Target, a TNase-like domain-containing protein from Bacteria: MIGAVIMCLVVAASDADTVRCADGRRVRLAGISALERDGSCNSRPYCPAMRHKQAQPIAARLTLGRTIAFRVVGKSYDRDVGENKALRCALVQSGAAVEWPRYMRRYRLRGCGR

Starting design, an antibody Fv of paired heavy-chain and light-chain variable domains: VH: QVQLQQSGSEMARPGASVKLPCKASGDTSKDQVIHWVKQRHGHGPEWIGNIAPDYGHANYAEKFKNKVTLTVDRSSRTVYMHLSRLTSEDSAVYYCTRNSSPVPLGYWGQGTSLTVSS VL: DILMTQTPLSLPVSLGDQASISCRSSQNPLDDDEPISIEWYLQRPGQSPKLLIYKVSNRDSGVPDRFSGSGSGTDFTLKISRVEAEDLGIYYCFQIGDEPLTFGGGTKLEIK

Here is the predicted structure of the unmutated complex.
Amino acid sequence: MIGAVIMCLVVAASDADTVRCADGRRVRLAGISALERDGSCNSRPYCPAMRHKQAQPIAARLTLGRTIAFRVVGKSYDRDVGENKALRCALVQSGAAVEWPRYMRRYRLRGCGR
Amino acid sequence: QVQLQQSGSEMARPGASVKLPCKASGDTSKDQVIHWVKQRHGHGPEWIGNIAPDYGHANYAEKFKNKVTLTVDRSSRTVYMHLSRLTSEDSAVYYCTRNSSPVPLGYWGQGTSLTVSS
Amino acid sequence: DILMTQTPLSLPVSLGDQASISCRSSQNPLDDDEPISIEWYLQRPGQSPKLLIYKVSNRDSGVPDRFSGSGSGTDFTLKISRVEAEDLGIYYCFQIGDEPLTFGGGTKLEIK
Repeated sequence: MIGAVIMCLVVAASDADTVRCADGRRVRLAGISALERDGSCNSRPYCPAMRHKQAQPIAARLTLGRTIAFRVVGKSYDRDVGENKALRCALVQSGAAVEWPRYMRRYRLRGCGR
Repeated sequence: QVQLQQSGSEMARPGASVKLPCKASGDTSKDQVIHWVKQRHGHGPEWIGNIAPDYGHANYAEKFKNKVTLTVDRSSRTVYMHLSRLTSEDSAVYYCTRNSSPVPLGYWGQGTSLTVSS
Repeated sequence: DILMTQTPLSLPVSLGDQASISCRSSQNPLDDDEPISIEWYLQRPGQSPKLLIYKVSNRDSGVPDRFSGSGSGTDFTLKISRVEAEDLGIYYCFQIGDEPLTFGGGTKLEIK
């Protein structure tokens, strides 16, 4: 439901831009992109240098077992697209993900202020 | 058919440490979080914290950060709650729980009764 | 921390009565339109808590339809339309909207 805030108790963080909630939802983090397992980048030319093997543990530390509020801003296949500025900015500042300008604009997200 | 096996009773002296097991069986899914809940006799339950066993990552309520450590032995599929510097205030039943879709505390063990006495 | 306050602390009933238990959170961590994850548990003597209701109003599998949950914002209610002997025990509400996750203080449903 676009516009709603959902509470996600994170039970899985298999990559740096998607989490799975205890209620079965999958949430894609809004406005950012992380490298795929094979190193591919869907957000060219805006790609993080950090490989999946390094990025995933950072995201897991920030999310696993936590209850995180996400504002639903869209849908991507079987995932809700969820915004949480503190989490987004923590991932960007760590280098695990980059902001994706097309989607930052589309969802009217404020940058992380550096 | 998830079942969470806990020891029934544990005894300890003040100042000691204890290690309480929680073993999941009948579970084929990955991506799980084990929570621990303390309940003193005559009181309501308190959430202690949780651990994601596949990742080894734990979170703690602030009240319990200096009392509790959660660990996992992945080979035996057993989560352990370590309690240190025991006092009579630690005498309680300790439950382990696991998420089920759609709830975080969907499966409950029968609890371990810890008695701390001199 | 979110404080969960239950009323009444004790609720004496006769079998067949309707029972109503209230739970109030000290904060609303969510947008008013999103279902807060409030859960209700029954604990019978000597047993672990058993889930009855999740996400405010959804009955867990196997829970009789005489149990219903409702509410929004900071005020939540569990109702039992016709109390049966197996329903006696202590009821707890539980929130997962913010850490630490917290239970209410309990409501004892008892005869008379």

The structures and outcomes described here are all computed predictions from a structural model; they are plausible, but none has been verified by experiment. Residues are numbered sequentially along each chain as shown, not by an antibody numbering scheme.

The starting design met a largely apolar strand surface on the target, edged with arginines. In the heavy chain, Asp31 paired with the target's Arg20 and lay against Val11 and Ala12, and Val33 also packed on Val11. Asn50, Tyr55 and Asn59 hydrogen-bonded through their side chains to the target's backbone at Gly65, Ala13 and Leu64 respectively. Asn59 also bonded to Arg66, and His57 rested on Arg61 and Leu64. In the light chain, Glu99 formed a salt bridge with Arg66, while Leu30 touched Met7. Each design below was compared with the template, meaning the best design so far.

**Design 1: heavy-chain V33F and N59E**

Following V33F and N59E in the heavy chain, the binder–target complex was predicted to show severely impaired binding. The template was kept. Val33, in CDR-H1, had packed on the target's Val11. Asn59, in CDR-H2, had bonded to the backbone of Leu64 and to Arg66. With both replaced, the model found no dependable placement for the complex, so the new contacts could not be read. Phenylalanine is much bulkier than valine and may not have fitted, but the two effects could not be separated.

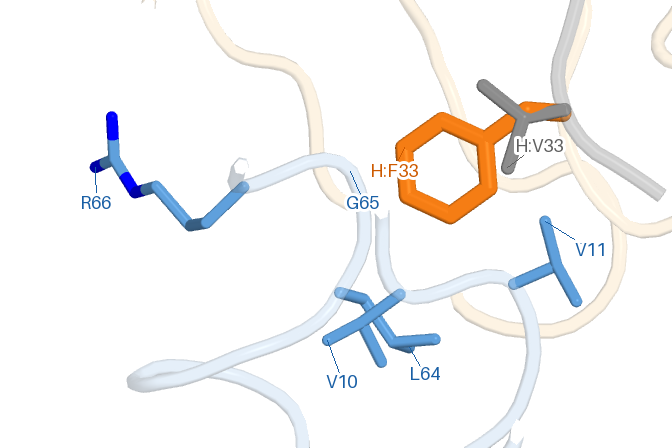
Heavy-chain V33F, with the old side chain in gray, the new one in orange and the target's Val10, Val11, Leu64, Gly65 and Arg66 in blue. These views use one predicted model apiece and draw its polar contacts as dashes; a bond that most other predictions lack is treated as absent in the text.

**Design 2: heavy-chain V33P and Y55Q, light-chain E99Q**

With V33P and Y55Q made in the heavy chain and E99Q in the light chain, binding to the target was predicted to go down sharply. The template stayed in place. Tyr55, in CDR-H2, had packed on the target's Leu64 and bonded to the backbone of Ala13, while Glu99, in CDR-L3, had paired with Arg66. Again the modelled complex was too uncertain to interpret. Glutamine is uncharged, so losing the salt bridge to Arg66 probably contributed, though any of the three substitutions could have done the damage.

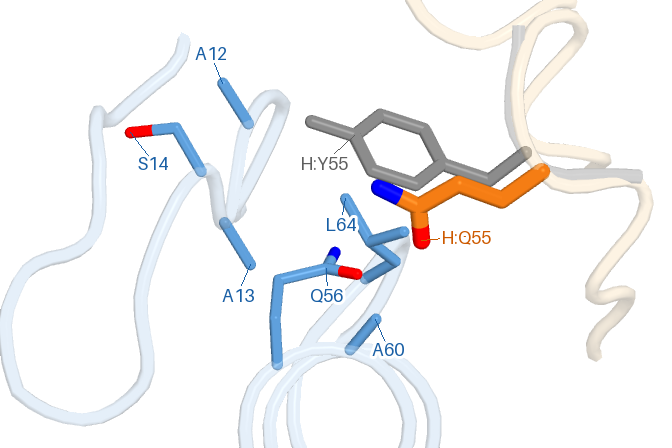
Heavy-chain Y55Q, shown with the target's Ala12, Ala13, Ser14, Gln56, Ala60 and Leu64.

**Design 3: heavy-chain S101Y and P102G**

Given S101Y and P102G in the heavy chain, the binder would likely bind the target better, according to the model. Both were carried forward into the template. These neighbors sit in CDR-H3, where Ser101 had only grazed the target's Ala22 and Asp23, and Pro102 had made slight contact with Asp23. Tyr101 now packed on Asp23 and hydrogen-bonded to its backbone, while Gly102 still made only passing contact. The larger, polar aromatic side chain plausibly helped by filling space that serine had left open, but the glycine came with it and its share is unknown.

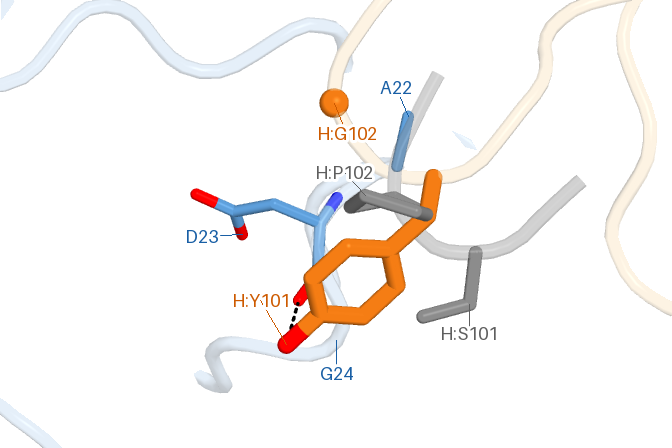
Heavy-chain S101Y and P102G, shown with the target's Ala22, Asp23 and Gly24.

**Design 4: heavy-chain H57D and Y101K**

Following H57D and Y101K in the heavy chain, the binder–target complex was predicted to show severely impaired binding, and the template was unchanged. His57, in CDR-H2, had rested on the target's Arg61 and Leu64; Tyr101 had held Asp23. The model gave no trustworthy arrangement for the pair. Charge alone does not explain this, since aspartate near Arg61 and lysine near Asp23 would each place opposite charges together. One possible reason is that aspartate is a poor partner for the apolar Leu64.

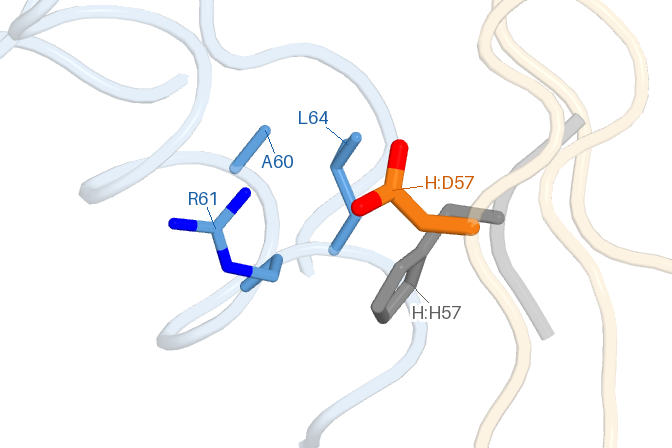
Heavy-chain H57D, shown with the target's Ala60, Arg61 and Leu64.

**Design 5: heavy-chain V33I**

With V33I made in the heavy chain, binding to the target was predicted to go up, and the substitution joined the template. Val33 had packed on the target's Val11 and Gly65. Ile33 kept both contacts and added Leu9, although heavy-chain Asn99 lost its packing on Ala22. Because this was a single substitution, the predicted gain belonged to it. Isoleucine is slightly larger than valine and equally apolar, which probably suited this greasy patch.

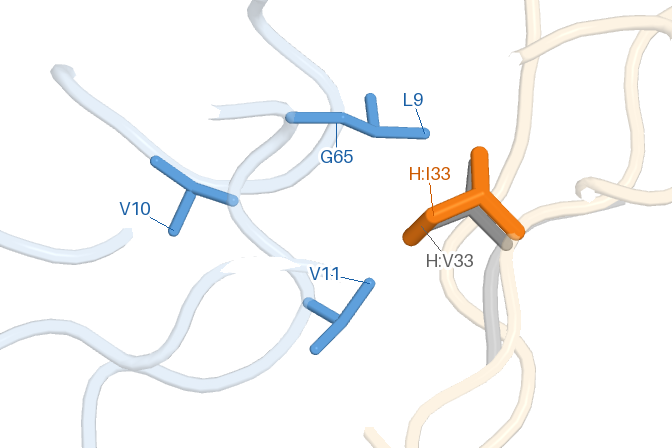
Heavy-chain V33I, shown with the target's Leu9, Val10, Val11 and Gly65.

**Design 6: heavy-chain H57V, light-chain D33N and L101Y**

Given H57V in the heavy chain with D33N and L101Y in the light chain, the binder would likely bind the target better, by the model's estimate. All three entered the template. Val57 exchanged the contact with the target's Arg61 for one with Ala60, and stayed on Leu64. In CDR-L3, Leu101 had made no lasting contact, whereas Tyr101 packed on Thr67 and hydrogen-bonded to both its side chain and its backbone. Light-chain residue 33, in CDR-L1, touched nothing steadily before or after.

Elsewhere, heavy-chain Asp31, Ala52 and Tyr55 gained packing on Ala12, Leu64 and Ala13, while Ile33 lost Leu9. Valine's apolar side chain probably matched Ala60 and Leu64, but the gain was shared among three substitutions.

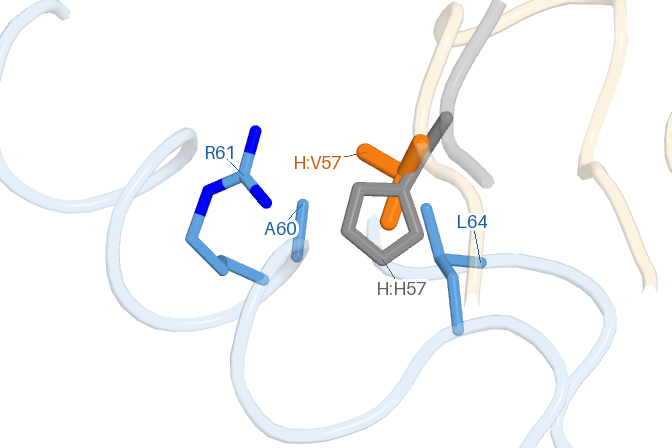
Heavy-chain H57V, shown with the target's Ala60, Arg61 and Leu64.

**Design 7: heavy-chain Y101P**

Following Y101P in the heavy chain, the binder–target complex was predicted to show essentially unchanged binding, so the template was retained. Tyr101 had packed on the target's Asp23 and bonded to its backbone. Pro101 gave up both and merely brushed Ala22 and Asp23. Meanwhile, light-chain Glu99 gained packing on Arg66, which may have offset part of the loss. The tyrosine's contacts therefore appeared less valuable than their number suggested.

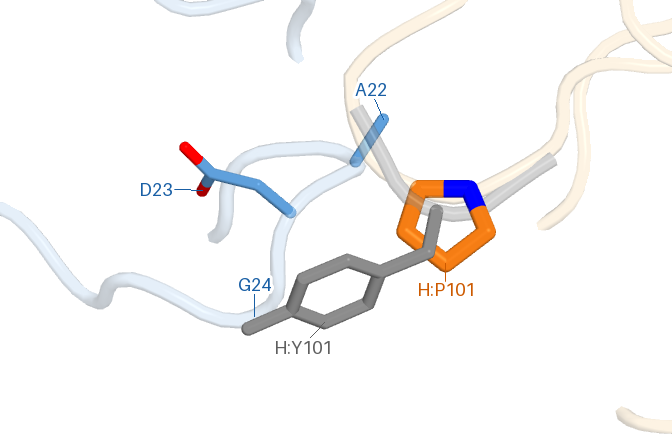
Heavy-chain Y101P, shown with the target's Ala22, Asp23 and Gly24.

**Design 8: heavy-chain D31M, light-chain K55R**

With D31M made in the heavy chain and K55R in the light chain, binding to the target was predicted to go down, and the template stood. Asp31, in CDR-H1, had packed on the target's Val11, Ala12 and Arg20 and formed a salt bridge with Arg20. Met31 held no lasting contact. Asn50 and Val57 also lost packing on Gly65 and Ala60, while Gln32 gained Val11. In CDR-L2, Lys55 had only skimmed Asp23, and Arg55 did not reach the target steadily. Uncharged methionine cannot pair with Arg20, the likeliest reason for the decline.

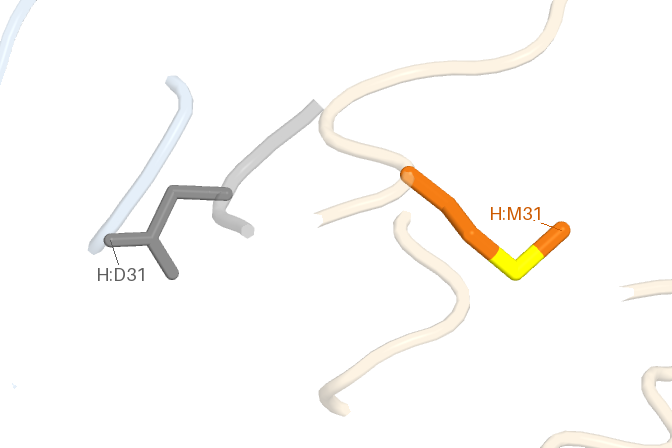
Heavy-chain D31M, with no target residue close enough to be drawn.

**Design 9: heavy-chain V57R, light-chain E34D and Y101F**

Given V57R in the heavy chain with E34D and Y101F in the light chain, the binder would likely bind the target far worse, in the model's view. The template was kept. Val57 had packed on the target's Ala60 and Leu64, light-chain Glu34 on Val5, and light-chain Tyr101 on Thr67, with hydrogen bonds. No reliable complex emerged to show what replaced them. Arginine would have brought positive charge to an apolar contact with Arg61 nearby, a probable handicap, though the other two substitutions could not be excluded.

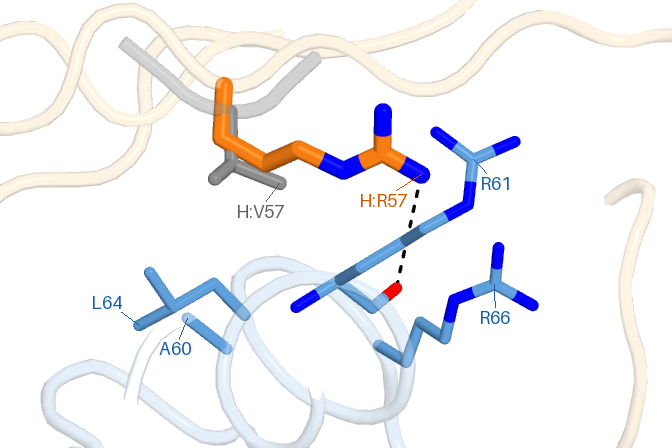
Heavy-chain V57R, shown with the target's Ala60, Arg61, Leu64 and Arg66.

**Design 10: heavy-chain D31Y, Y55T and G102K**

Following D31Y, Y55T and G102K in the heavy chain, the binder–target complex was predicted to show impaired binding. The template did not change. Tyr31 still packed on the target's Val11, Ala12 and Arg20, but the salt bridge was gone. Thr55 kept Leu64 and lost Ala12, Ala13 and the bond to the Ala13 backbone. Lys102 made no steady contact, and Val57 lost Ala60. Threonine is smaller than tyrosine and has no aromatic ring, which probably explains the reduced packing at position 55; the overall decline could not be assigned to one substitution.

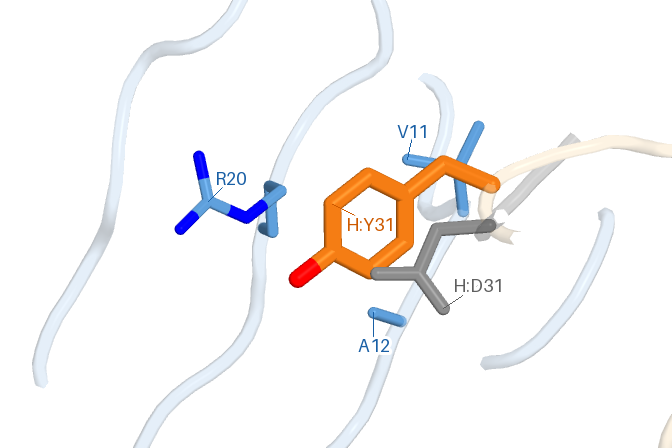
Heavy-chain D31Y, shown with the target's Val11, Ala12 and Arg20.

**Design 11: heavy-chain N50T**

With N50T made in the heavy chain, binding to the target was predicted to go down sharply, and the template remained. Asn50, in CDR-H2, had packed on the target's Gly65 and hydrogen-bonded to its backbone. Thr50 barely reached that glycine, and Tyr55 lost its packing on Ala13. As the only substitution, N50T accounted for the predicted loss. Threonine lacks asparagine's amide group, so it probably could not replace the bond.

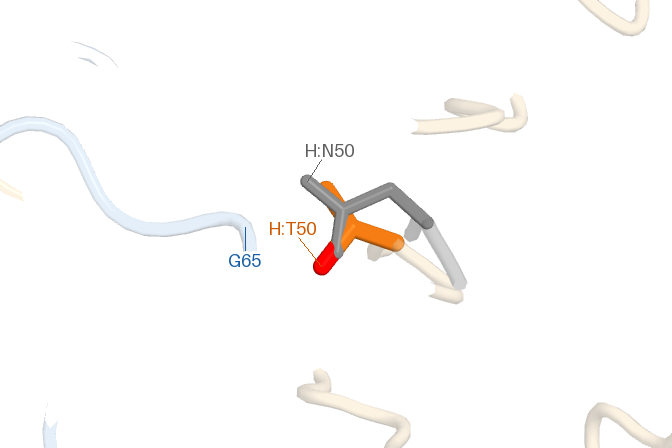
Heavy-chain N50T, shown with the target's Gly65.

**Design 12: heavy-chain D31G**

Given D31G in the heavy chain, the binder would likely bind the target worse, the model indicated, and the template was left as it was. Asp31's salt bridge with the target's Arg20 disappeared, along with its packing on Val11, Ala12 and Arg20. Gly31 made only faint contact with Val11 and Arg20. Here the substitution stood alone, so the loss could be traced to this position. Glycine offers neither a charge nor a side chain, which probably accounts for it.

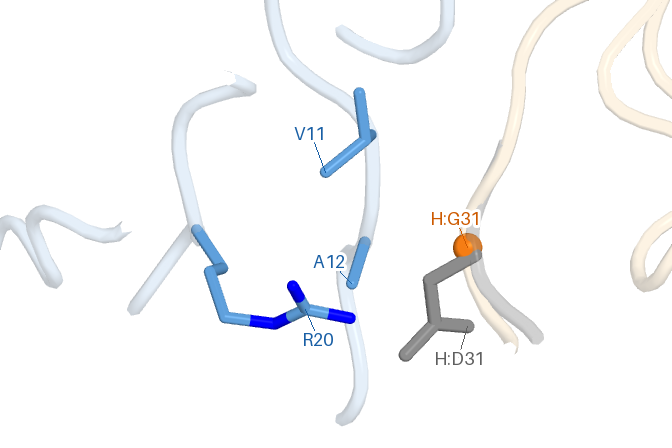
Heavy-chain D31G, shown with the target's Val11, Ala12 and Arg20.

**Design 13: heavy-chain N59T, light-chain Y101D**

Following N59T in the heavy chain and Y101D in the light chain, the binder–target complex was predicted to show severely impaired binding. The template held. Asn59 had bonded to the target's Leu64 backbone and to Arg66, while light-chain Tyr101 had packed on and bonded to Thr67. The model could not place the altered complex with confidence. Threonine has no amide, so Asn59's bonds were probably hard to replace, but the aspartate may have been equally to blame.

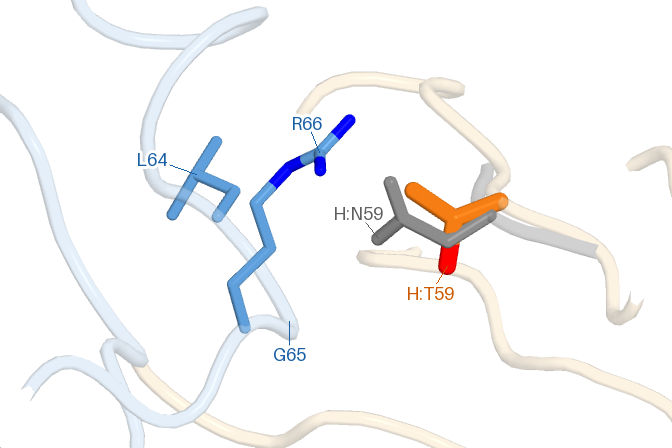
Heavy-chain N59T, shown with the target's Leu64, Gly65 and Arg66.

**Design 14: heavy-chain A52G, light-chain E99D**

With A52G made in the heavy chain and E99D in the light chain, binding to the target was predicted to go down sharply, leaving the template unaltered. Ala52, in CDR-H2, had packed on the target's Leu64. Glu99 had been in light contact with Gly65, Arg66 and Thr67. The resulting pose was too doubtful to interpret. Aspartate keeps the negative charge but is shorter, so it may have reached Arg66 less well; glycine's loss of the small apolar side chain remained an equally open explanation.

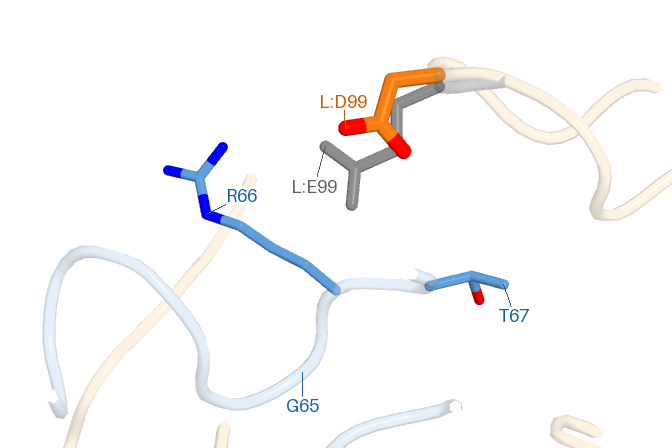
Light-chain E99D, shown with the target's Gly65, Arg66 and Thr67.

**Design 15: heavy-chain D31M and V57Y**

Given D31M and V57Y in the heavy chain, the binder would likely bind the target far worse, as modelled, and the template was retained. Met31 again made no lasting contact, forfeiting the salt bridge with the target's Arg20. Tyr57 kept Ala60 and Leu64 and even added Arg61, yet Tyr55 lost Ala13. The missing charge at position 31 probably contributed. The contacts did not show why the predicted loss was so large, or how much of it came from Tyr57.

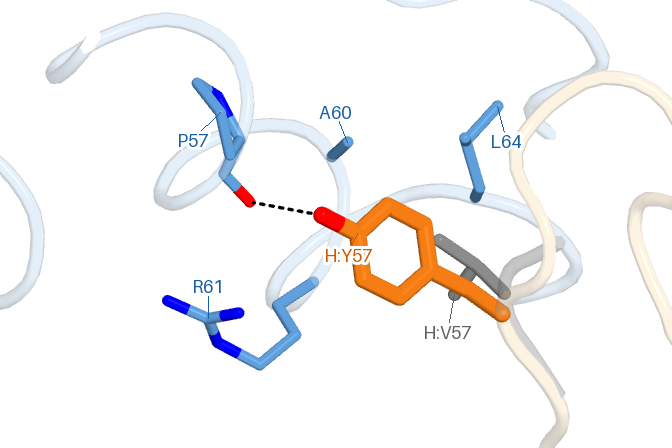
Heavy-chain V57Y, shown with the target's Pro57, Ala60, Arg61 and Leu64.

**Design 16: heavy-chain Y55N and N59T**

Following Y55N and N59T in the heavy chain, the binder–target complex was predicted to show severely impaired binding, and the template stayed. Tyr55 had packed on the target's Ala12, Ala13 and Leu64 and bonded to the Ala13 backbone; Asn59 had bonded to the Leu64 backbone and Arg66. The model offered no firm view of what followed. Asparagine lacks the aromatic ring that covered this apolar surface, a likely cause, but N59T was also present.

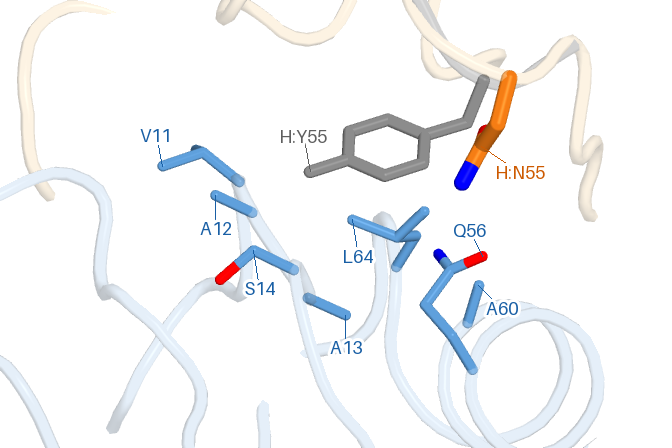
Heavy-chain Y55N, shown with the target's Val11, Ala12, Ala13, Ser14, Gln56, Ala60 and Leu64.

**Design 17: light-chain D31V and Y101W**

With D31V and Y101W made in the light chain, binding to the target was predicted to go up, and both substitutions were adopted. Asp31, in CDR-L1, had made no steady contact. Val31 packed on the target's Val5, Met7 and Ala69, although neighboring Leu30 lost Met7. Trp101 still packed on Thr67 but gave up both of Tyr101's hydrogen bonds. Replacing a charged side chain with an apolar one beside apolar residues probably helped, though the tryptophan's share could not be isolated.

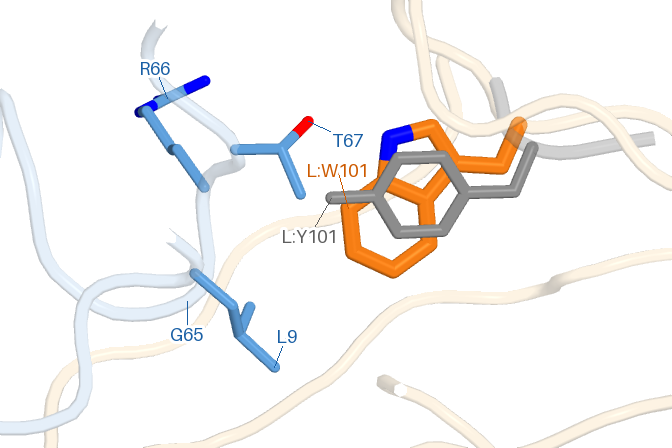
Light-chain Y101W, shown with the target's Leu9, Gly65, Arg66 and Thr67.

**The final design**

Design 17 was the best overall, and was predicted to bind far better than the starting design. It combined heavy-chain V33I, H57V, S101Y and P102G with light-chain D31V, D33N and L101W.

Final design: VH: QVQLQQSGSEMARPGASVKLPCKASGDTSKDQIIHWVKQRHGHGPEWIGNIAPDYGVANYAEKFKNKVTLTVDRSSRTVYMHLSRLTSEDSAVYYCTRNSYGVPLGYWGQGTSLTVSS VL: DILMTQTPLSLPVSLGDQASISCRSSQNPLVDNEPISIEWYLQRPGQSPKLLIYKVSNRDSGVPDRFSGSGSGTDFTLKISRVEAEDLGIYYCFQIGDEPWTFGGGTKLEIK

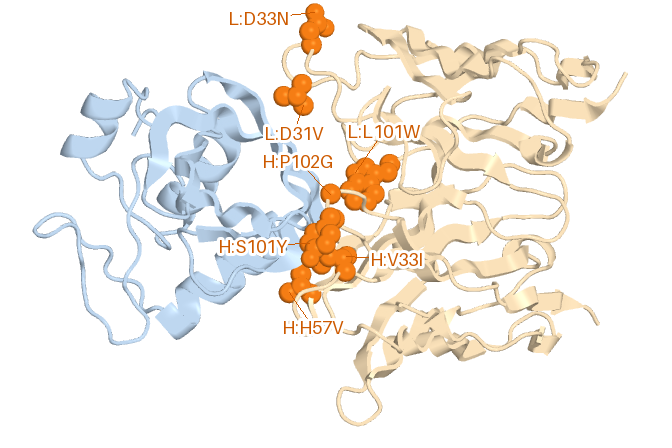
The whole final complex, with the target in pale blue, the binder in pale orange and the side chains that differ from the start as orange spheres.

**What this target wants from a binder**

The predictions favored apolar side chains against the target's strand surface, framed by a few exact polar contacts. At heavy-chain position 33, isoleucine improved on valine; phenylalanine and proline appeared only in failed combinations. Position 57 seemed to suit valine, while aspartate, arginine and tyrosine all accompanied large losses, always with other substitutions.

Heavy-chain Asp31 deserved protection. Glycine alone weakened predicted binding, and methionine and tyrosine did no better in company, even when tyrosine kept the packing. A negative charge facing the target's Arg20 was the common missing feature. Asn50 was the clearest polar requirement, since threonine alone caused a large loss. Asn59 and Tyr55 also looked important, but every substitution there was tested alongside others. The same caution applies to light-chain Glu99, which faced Arg66: neither glutamine nor aspartate appeared in a successful design.

Heavy-chain position 101 was more tolerant, with tyrosine and proline predicted to be nearly equivalent. In the light chain, valine at 31 and a large aromatic at 101 were favored, but only as parts of combinations. For this target, the predictions favor extending apolar contact where a residue is idle or slightly small, and avoiding changes to Asp31 and Asn50, or stray charge on the apolar patch.